The target is a GIY-YIG nuclease family protein from a Candidatus Bathyarchaeota archaeon, possibly a single domain of it.

Target sequence: MKKKFVYIHISSLGDDVRIVSVSSTLPNAMGKTAKFMERHELDKGYRLNAIEKWEQNSESELPEEIWEYKFTRIDKPKRWVSSKEKRQLTS

Starting nanobody, numbered sequentially along the chain: QVQLQESGGGLVQAGGSLRLSCAASGNIFIHYYIGWYRQAPGKEREFVAGITYAFTRYADSVKGRFTISRDNAKNTVYLQMNSLKPEDTAVYYCAAVNLMDMERYWGQGTQVTVSS

A model of the two together, with the target as the first chain:
């Protein structure tokens, strides 16, 4: 049986936590997230943005993978960091 | 680092209700899964209910009777337990999992006892 996934963009700033978009592919979720971040530019240093990959119709309690849009180096722009990335990243 | 404290356990008659609370002290970001687990004497710890911001999940044995919810402003997750049965008797634990690295943090547990 072919697995189907959904990609959910969740944003958080303080107690403002919301599902911003739901997409069928990771590139679409990332594109929608980029547009969301442009609209919230004044918050960009404080707002968390993540994408969660969930298997549809699954009994799993956990997502398959998540990505967080964050700094990994002080001298480089933010990038998507996957939960499956093998190297430990300093936050 | 997340520290968890359960509360709300106690003695209740079959058919009754309890609400458990799991208060977190520390930074819980949107990347945390919170779950309730239980362990009866002589048995393995078993999953009861779990919540992320996106979804809730329930063990088959508690579906329709238990409800998990969260209050992000209070960093607290609740388990509403209705129609309790003697077989629900256990120590109930909450756990938090950081979804970015799968580190799991446990509370100390709260006893729930359901008398017939």
């Amino acid at each position: 049986m072919k697995k189907k996934f959904v990609y959910i963009h969740i944003s958080s700033l303080g107690d403002d936590v919301r599902i911003v978009s739901v997409s069928s592919t990771l590139p679409n979720a990332m594109g929608k997230t980029a547009k969301f971040m442009e609209r919230h530019e004044l918050d960009k240093g404080y707002r968390l943005n993540a994408i969660e990959k969930w298997e549809q119709n699954s009994e799993s309690e956990l997502p398959e993978e998540i990505w967080e849009y964050k700094f990994t180096r002080i001298d480089k722009p933010k990038r998507w960091v996957s939960s499956k990335e093998k190297r430990q990243l300093t936050s | 680092q997340v520290q968890l404290q359960e509360s709300g356990g106690g003695l209740v008659q079959a058919g009754g209700s309890l609400r458990l609370s799991c208060a977190a002290s520390g930074n819980i970001f949107i990347h945390y899964y919170i779950g309730w687990y239980r362990q009866a004497p002589g048995k393995e710890r078993e999953f009861v209910a779990g919540i992320t911001y996106a979804f809730t999940r329930y063990a088959d044995s508690v579906k329709g009777r238990f409800t998990i919810s969260r209050d992000n402003a209070k960093n607290t997750v609740y388990l509403q337990m209705n129609s309790l049965k003697p077989e629900d008797t256990a120590v109930y634990y909450c756990a938090a999992v950081n979804l970015m690295d799968m580190e799991r943090y446990w509370g100390q547990g709260t006893q729930v006892t359901v008398s017939s």

Nothing here is measured in a lab: the structures are computed, and each effect is judged from a prediction of the interface.

## Variant 1: F29I and F55Y

The nanobody receives F29I in CDR1 and F55Y in CDR2, and the predicted effect is negative. One substitution trades an aromatic ring for a branched aliphatic side chain, and the other adds a hydroxyl to a ring. Neither the starting design nor this variant is placed reliably on the target, so contacts cannot explain the difference. The starting design remains the running best.

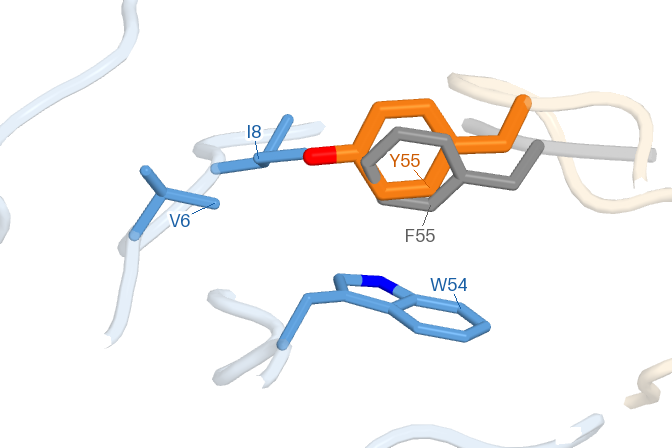
F55Y near target V6, I8 and W54, with the old side chain in gray, the new one in orange and target residues in blue. The close-ups each come from a single predicted structure, whose polar contacts are dashed; the discussion ignores those that don't recur across predictions.

## Variant 2: Y53A

Y53A, in CDR2, has a positive predicted effect. The nanobody now settles into a defined position, with the methyl group of A53 against I10 on a target strand. A plausible reading is that tyrosine is too bulky here, whereas alanine lets the loop approach the strand and still offers a nonpolar contact. Y53A is carried forward in the new running best.

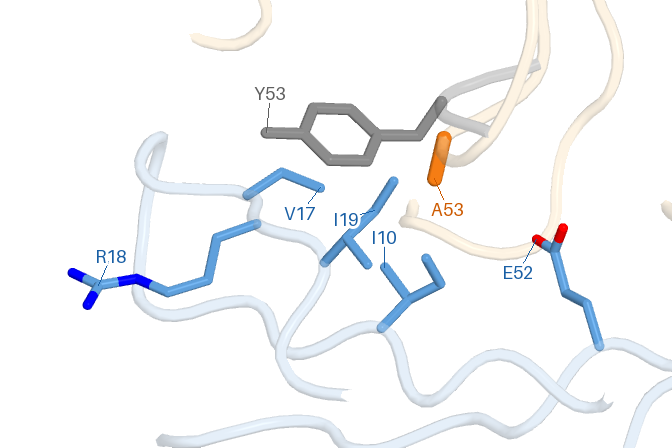
Y53A with target I10, V17, R18, I19 and E52.

## Variant 3: T52M

For T52M, also in CDR2, the predicted effect is strongly negative. In the running best, binder T52 rests against target W54, but with methionine the complex has no dependable arrangement. Threonine is short, branched and able to hydrogen bond. A longer, flexible side chain without the hydroxyl probably fits this spot poorly, and it is not kept.

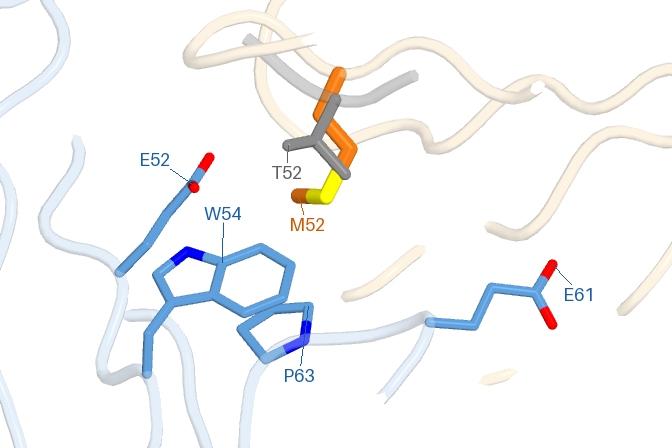
T52M with target E52, W54, E61 and P63.

## Variant 4: T52R and L99N

Pairing T52R in CDR2 with L99N in CDR3 gives a large negative predicted effect. Before the change, T52 touches target W54 and L99 lies against target P63 and I66; afterwards, the placement is uncertain. Arginine is long and charged, while asparagine brings a polar amide to a nonpolar patch. Either could be responsible, and both are dropped.

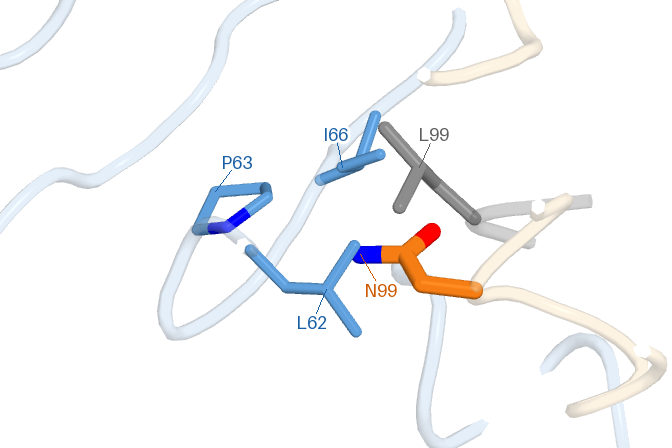
L99N with target L62, P63 and I66.

## Variant 5: F55I and R57K

Two CDR2 substitutions, F55I and R57K, together have a strongly positive predicted effect. Isoleucine keeps the contacts that phenylalanine makes with target I8 and W54, using less bulk. R57 hydrogen bonds to the backbone of target S60; K57 keeps that bond, adds one to the backbone of S58 and lies against W54.

Nearby, binder T52 gains a hydrogen bond to target E52 and binder A54 reaches target I10, although M100 loses touch with target I66. The loop seems to seat more closely, but the credit cannot be divided between the substitutions. Both enter the running best.

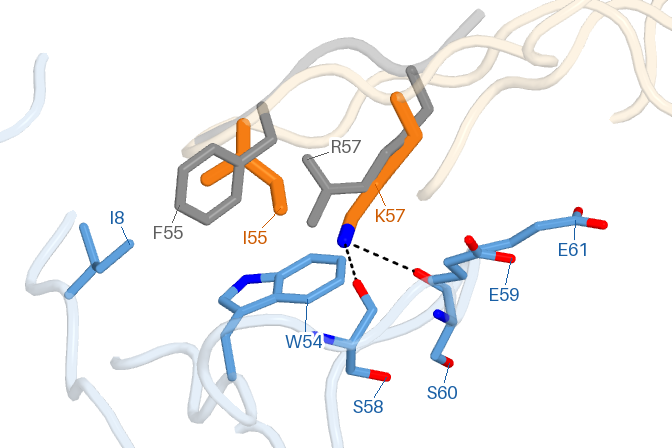
R57K and F55I with target I8, W54, S58, E59, S60 and E61.

## Variant 6: Y33T, T52E and L99Y

This variant changes every CDR, with Y33T, T52E and L99Y, and the predicted effect is strongly negative. In the running best, Y33 hydrogen bonds to target E61 and leans on L62, T52 engages target E52 and W54, and L99 covers target P63 and I66. The variant has no reliable placement. A glutamate beside target E52 may be repelled, though the other substitutions could matter as much. None is kept.

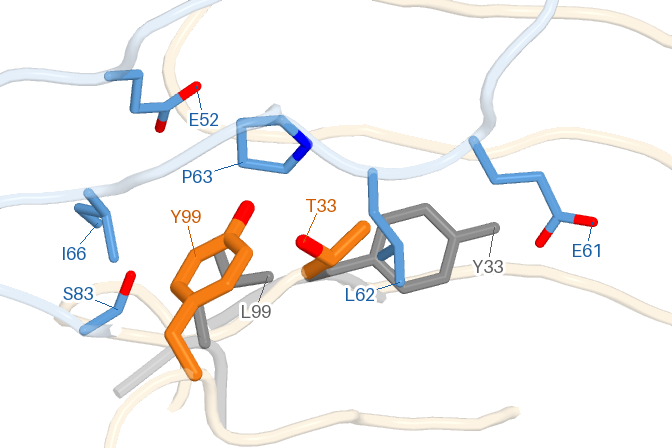
L99Y and Y33T, laid onto the earlier design's pose, with target E52, E61, L62, P63, I66 and S83.

## Variant 7: I30F

With I30F in CDR1, the predicted effect is neutral. Isoleucine sits against target I10, S11, S12, L48, N49 and A50. Phenylalanine covers the same surface and extends to E68, while framework residue N72 gains a hydrogen bond to the backbone of target D15. The site apparently accepts either hydrophobic side chain, and the added contacts bring no clear benefit. The running best keeps I30.

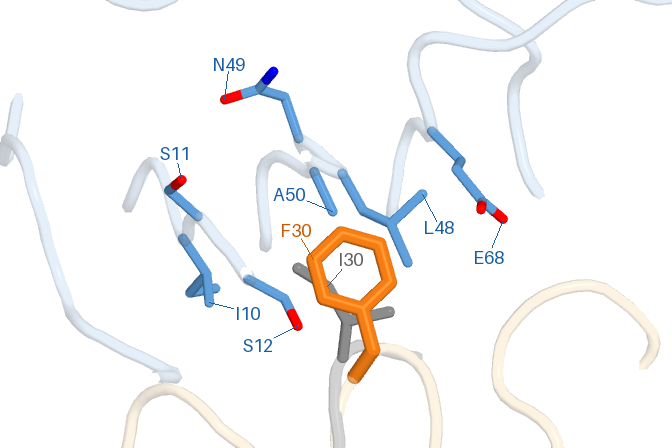
I30F with target I10, S11, S12, L48, N49, A50 and E68.

## Variant 8: I30F and M102G

I30F returns alongside M102G in CDR3, and the predicted effect is again neutral. F30 makes the same contacts as in variant 7. M102 rests on target L62 and R87, whereas glycine only grazes R87, and the backbone of binder L99 gains a hydrogen bond to that arginine. Since I30F is neutral alone, the methionine side chain appears dispensable. The running best is unchanged.

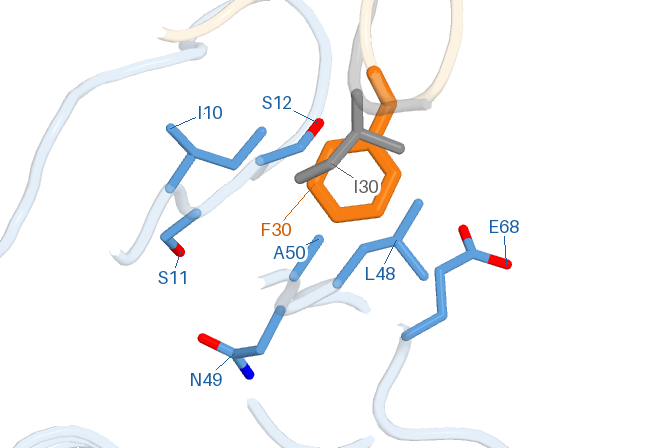
I30F in this variant, with target I10, S11, S12, L48, N49, A50 and E68.

## Variant 9: I30F, H31G and Y33Q

The predicted effect of I30F, H31G and Y33Q, all in CDR1, is positive. F30 again spreads across the target strands to E68. Glycine gives up the hydrogen bond from H31 to target E68 and only brushes I66 and E68. Q33 keeps the tyrosine's contact with target L62 but loses its hydrogen bond to E61. Elsewhere, M100 regains target I66 and N72 bonds to the backbone of target D15.

The prediction thus improves despite lost hydrogen bonds, perhaps because smaller side chains let CDR1 and CDR3 settle together. I30F alone is neutral, so the gain probably involves H31G, Y33Q or the combination. All three are carried into the new running best.

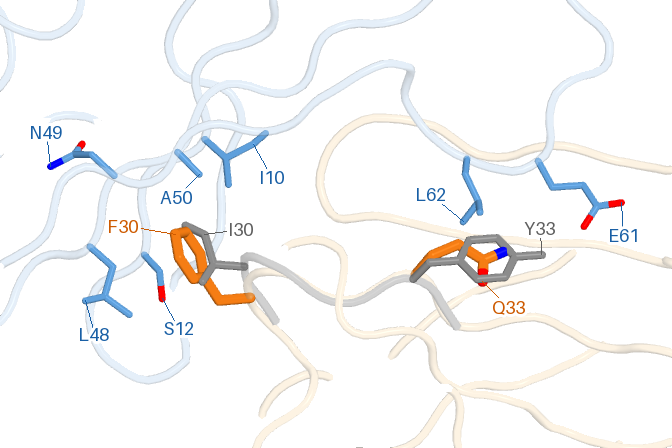
I30F and Y33Q with target I10, S12, L48, N49, A50, E61 and L62.

## Variant 10: A54Q

A54Q in CDR2 produces a large negative predicted effect. In the running best, binder A54 tucks against target I8 and E52. Glutamine loses both and meets target I19 instead. The space probably suits a methyl group, so a longer polar side chain displaces the loop. Alanine stays.

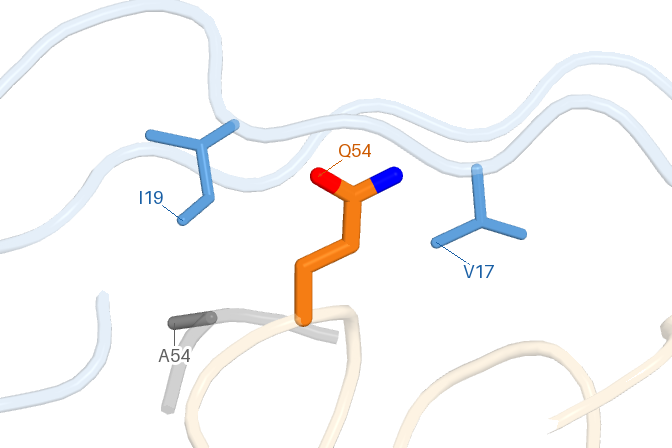
A54Q with target V17 and I19, the old binder laid onto the new pose.

## Variant 11: F29L, A54R and I55D

When F29L, A54R and I55D are combined, the predicted effect is strongly negative. Binder F29 only skims target V17, but A54 and I55 both contact target I8, and I55 also meets target W54. The variant cannot be placed with confidence. Putting charges against this largely nonpolar surface is a likely cause, although no substitution is isolated. All are discarded.

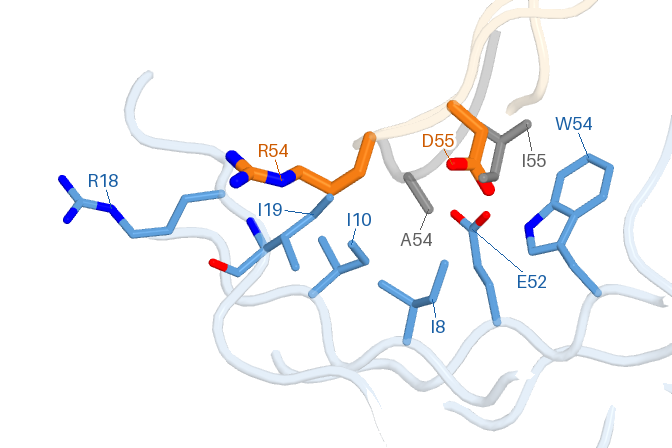
A54R and I55D, laid onto the earlier design's pose, with target I8, I10, R18, I19, E52 and W54.

## Variant 12: I55Y

On its own, I55Y has a strongly negative predicted effect. Isoleucine touches both target I8 and W54, whereas tyrosine keeps only W54. Binder T52 also loses its hydrogen bond to target E52, and K57 comes away from the tryptophan. The larger ring seems to disturb the seating of CDR2, which is consistent with variants 1 and 5, where aromatic residues at this position belong to the less favored designs. I55 is retained.

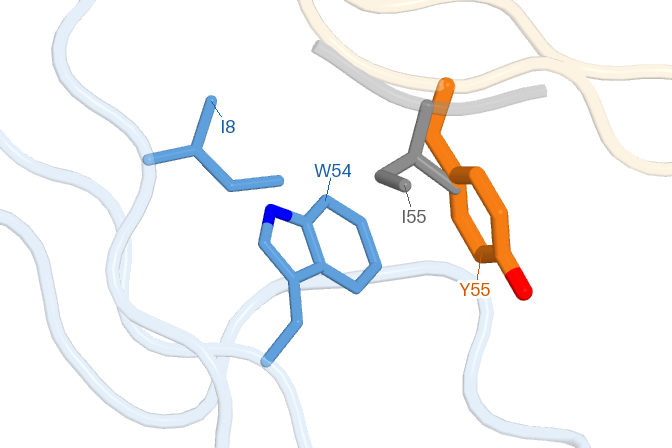
I55Y with target I8 and W54.

## Variant 13: A53L

The predicted effect of A53L is negative. Leucine keeps alanine's contact with target I10 and adds V17, but other binder residues give way: F30 loses target I10, I55 loses I8, and N72 loses its bond to the D15 backbone. As with the original tyrosine, extra bulk here probably holds the nanobody off the strands. The running best keeps A53.

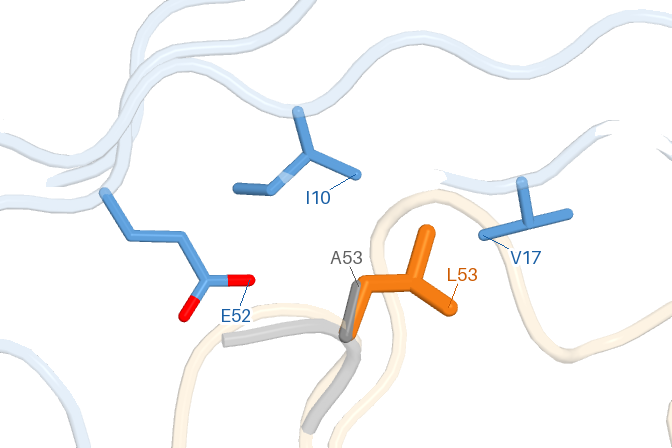
A53L with target I10, V17 and E52.

## Variant 14: M100Y and D101G

In CDR3, M100Y with D101G gives a negative predicted effect. M100 lies along target I66, E68, V81 and S83. Tyrosine covers similar ground and adds hydrogen bonds to E68 and the V81 backbone, while glycine removes the faint contact of D101 with target K86. The CDR2 backbone gains bonds to target E52, but F30 loses target E68 and N72 loses its bond to D15. With gains and losses mixed, the contacts do not clearly explain the result. Neither substitution is kept.

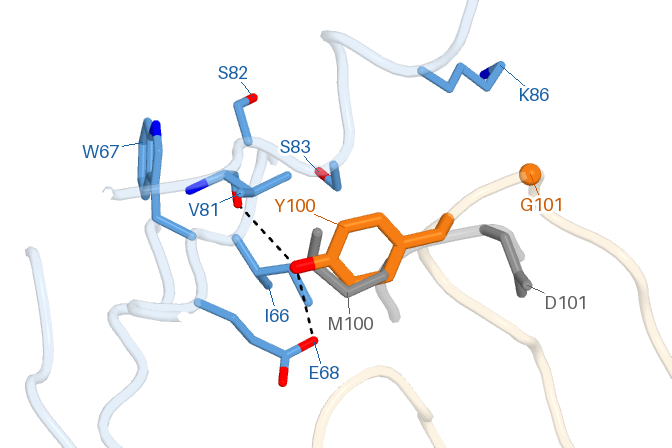
M100Y and D101G with target I66, W67, E68, V81, S82, S83 and K86.

## Variant 15: A53W and M102E

A53W and M102E together have a large negative predicted effect. Like leucine, tryptophan reaches target V17 as well as I10. E102 exchanges methionine's contact with target L62 for a salt bridge to R87. Meanwhile, F30 loses target E68 and N72 loses its bond to D15. Crowding at binder position 53 would fit the earlier variants, but the glutamate may also contribute. The running best stands.

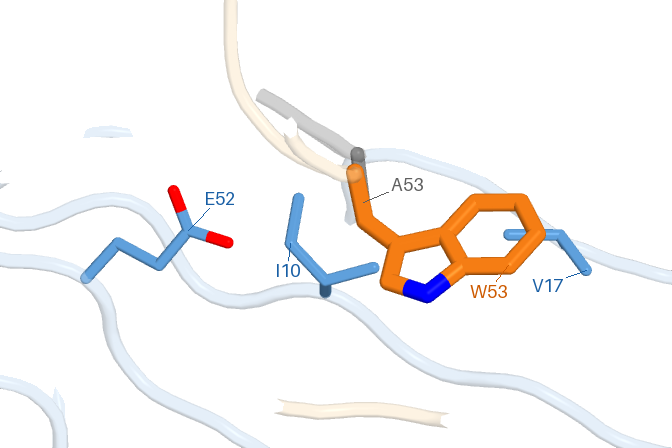
A53W with target I10, V17 and E52.

## Variant 16: L99K

For L99K, the predicted effect is strongly negative. Leucine covers target P63 and I66; lysine keeps P63, loses I66 and forms a salt bridge with target E52. Binder T52 loses its own bond to that glutamate, I55 leaves target I8, and K57 leaves target W54. Lysine may compete for E52 and unsettle CDR2, so the salt bridge seems to cost more than it returns. L99 stays.

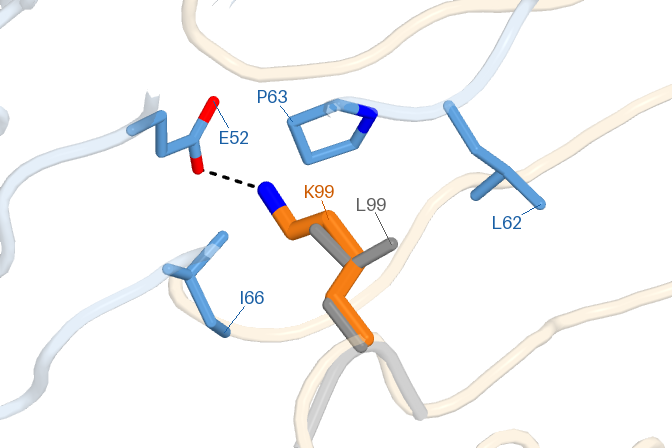
L99K with target E52, L62, P63 and I66.

## Variant 17: F29S, T52D and I55P

The combination of F29S, T52D and I55P has a large negative predicted effect. The slight contact of F29 with target V17 and the grip of T52 and I55 around target W54 give way to an uncertain placement. Aspartate would face the like charge of target E52, and proline restricts the backbone of CDR2. Either is a plausible cause, and none of the substitutions is carried forward.

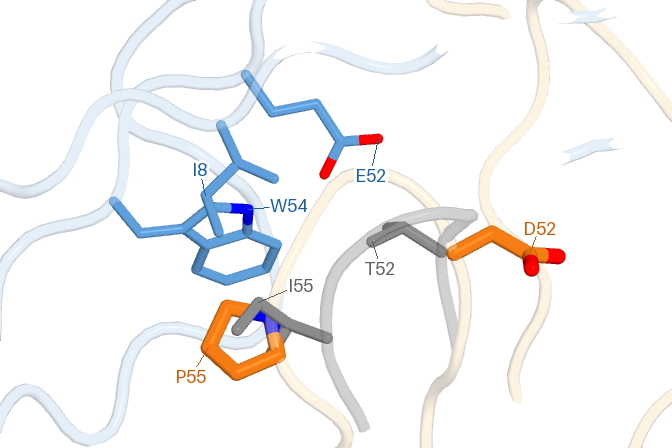
I55P and T52D, laid onto the earlier design's pose, with target I8, E52 and W54.

## Variant 18: L99D and M100N

With L99D and M100N, the predicted effect is strongly negative. L99 and M100 together cover target P63, I66, V81 and their neighbors, and without them no convincing arrangement emerges. Short polar side chains probably cover this surface poorly, and aspartate also brings negative charge toward target E52. Both are rejected.

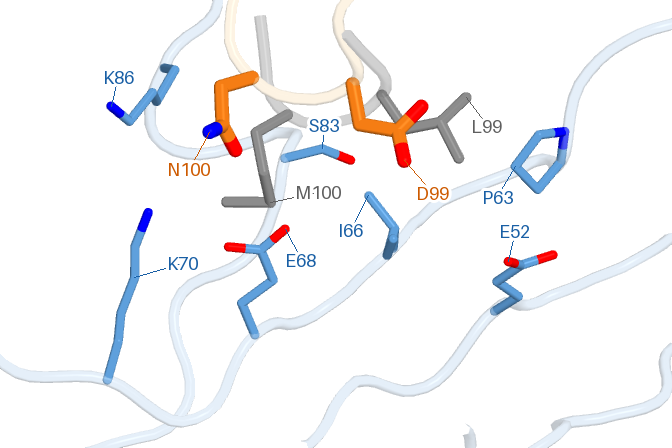
M100N and L99D, laid onto the earlier design's pose, with target E52, P63, I66, E68, K70, S83 and K86.

## What the target wants

The best design overall is variant 9, carrying I30F, H31G, Y33Q, Y53A, F55I and R57K. Its predicted interface is confident and far better than that of the starting design.

Final sequence: QVQLQESGGGLVQAGGSLRLSCAASGNIFFGYQIGWYRQAPGKEREFVAGITAAITKYADSVKGRFTISRDNAKNTVYLQMNSLKPEDTAVYYCAAVNLMDMERYWGQGTQVTVSS

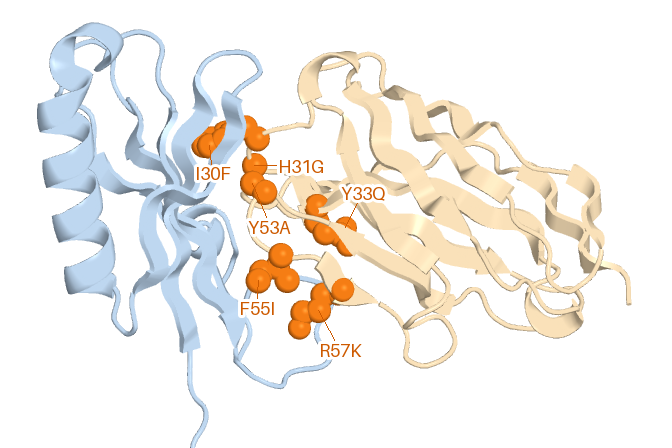
The final complex, with the target in pale blue, the binder in pale orange and the side chains that differ from the start as orange spheres.

The predictions favor a compact CDR2 against target I8, I10, E52 and W54. On the binder, that means threonine at 52 to hydrogen bond with target E52, alanines at 53 and 54, and isoleucine at 55. Lysine at 57, introduced with that isoleucine, lies along target W54 and bonds to the S58 backbone.

In CDR1, position 30 accepts isoleucine or phenylalanine over target I10, L48 and A50, and G31 and Q33 are favored in combination with F30. In CDR3, the predictions favor nonpolar L99 and M100 over target P63, I66 and V81, while position 102 tolerates losing its side chain. The framework adds hydrogen bonds from Y37 to target E61 and from N72 to the D15 backbone, although binder D60 sits near the like charge of target E59.

The changes to avoid are added bulk at binder positions 53 and 54, tyrosine at 55, long or charged side chains at 52, and polar or charged ones at 99. On this target, the predictions favor preserving the close fit of CDR2 over adding a hydrogen bond or salt bridge that disturbs it.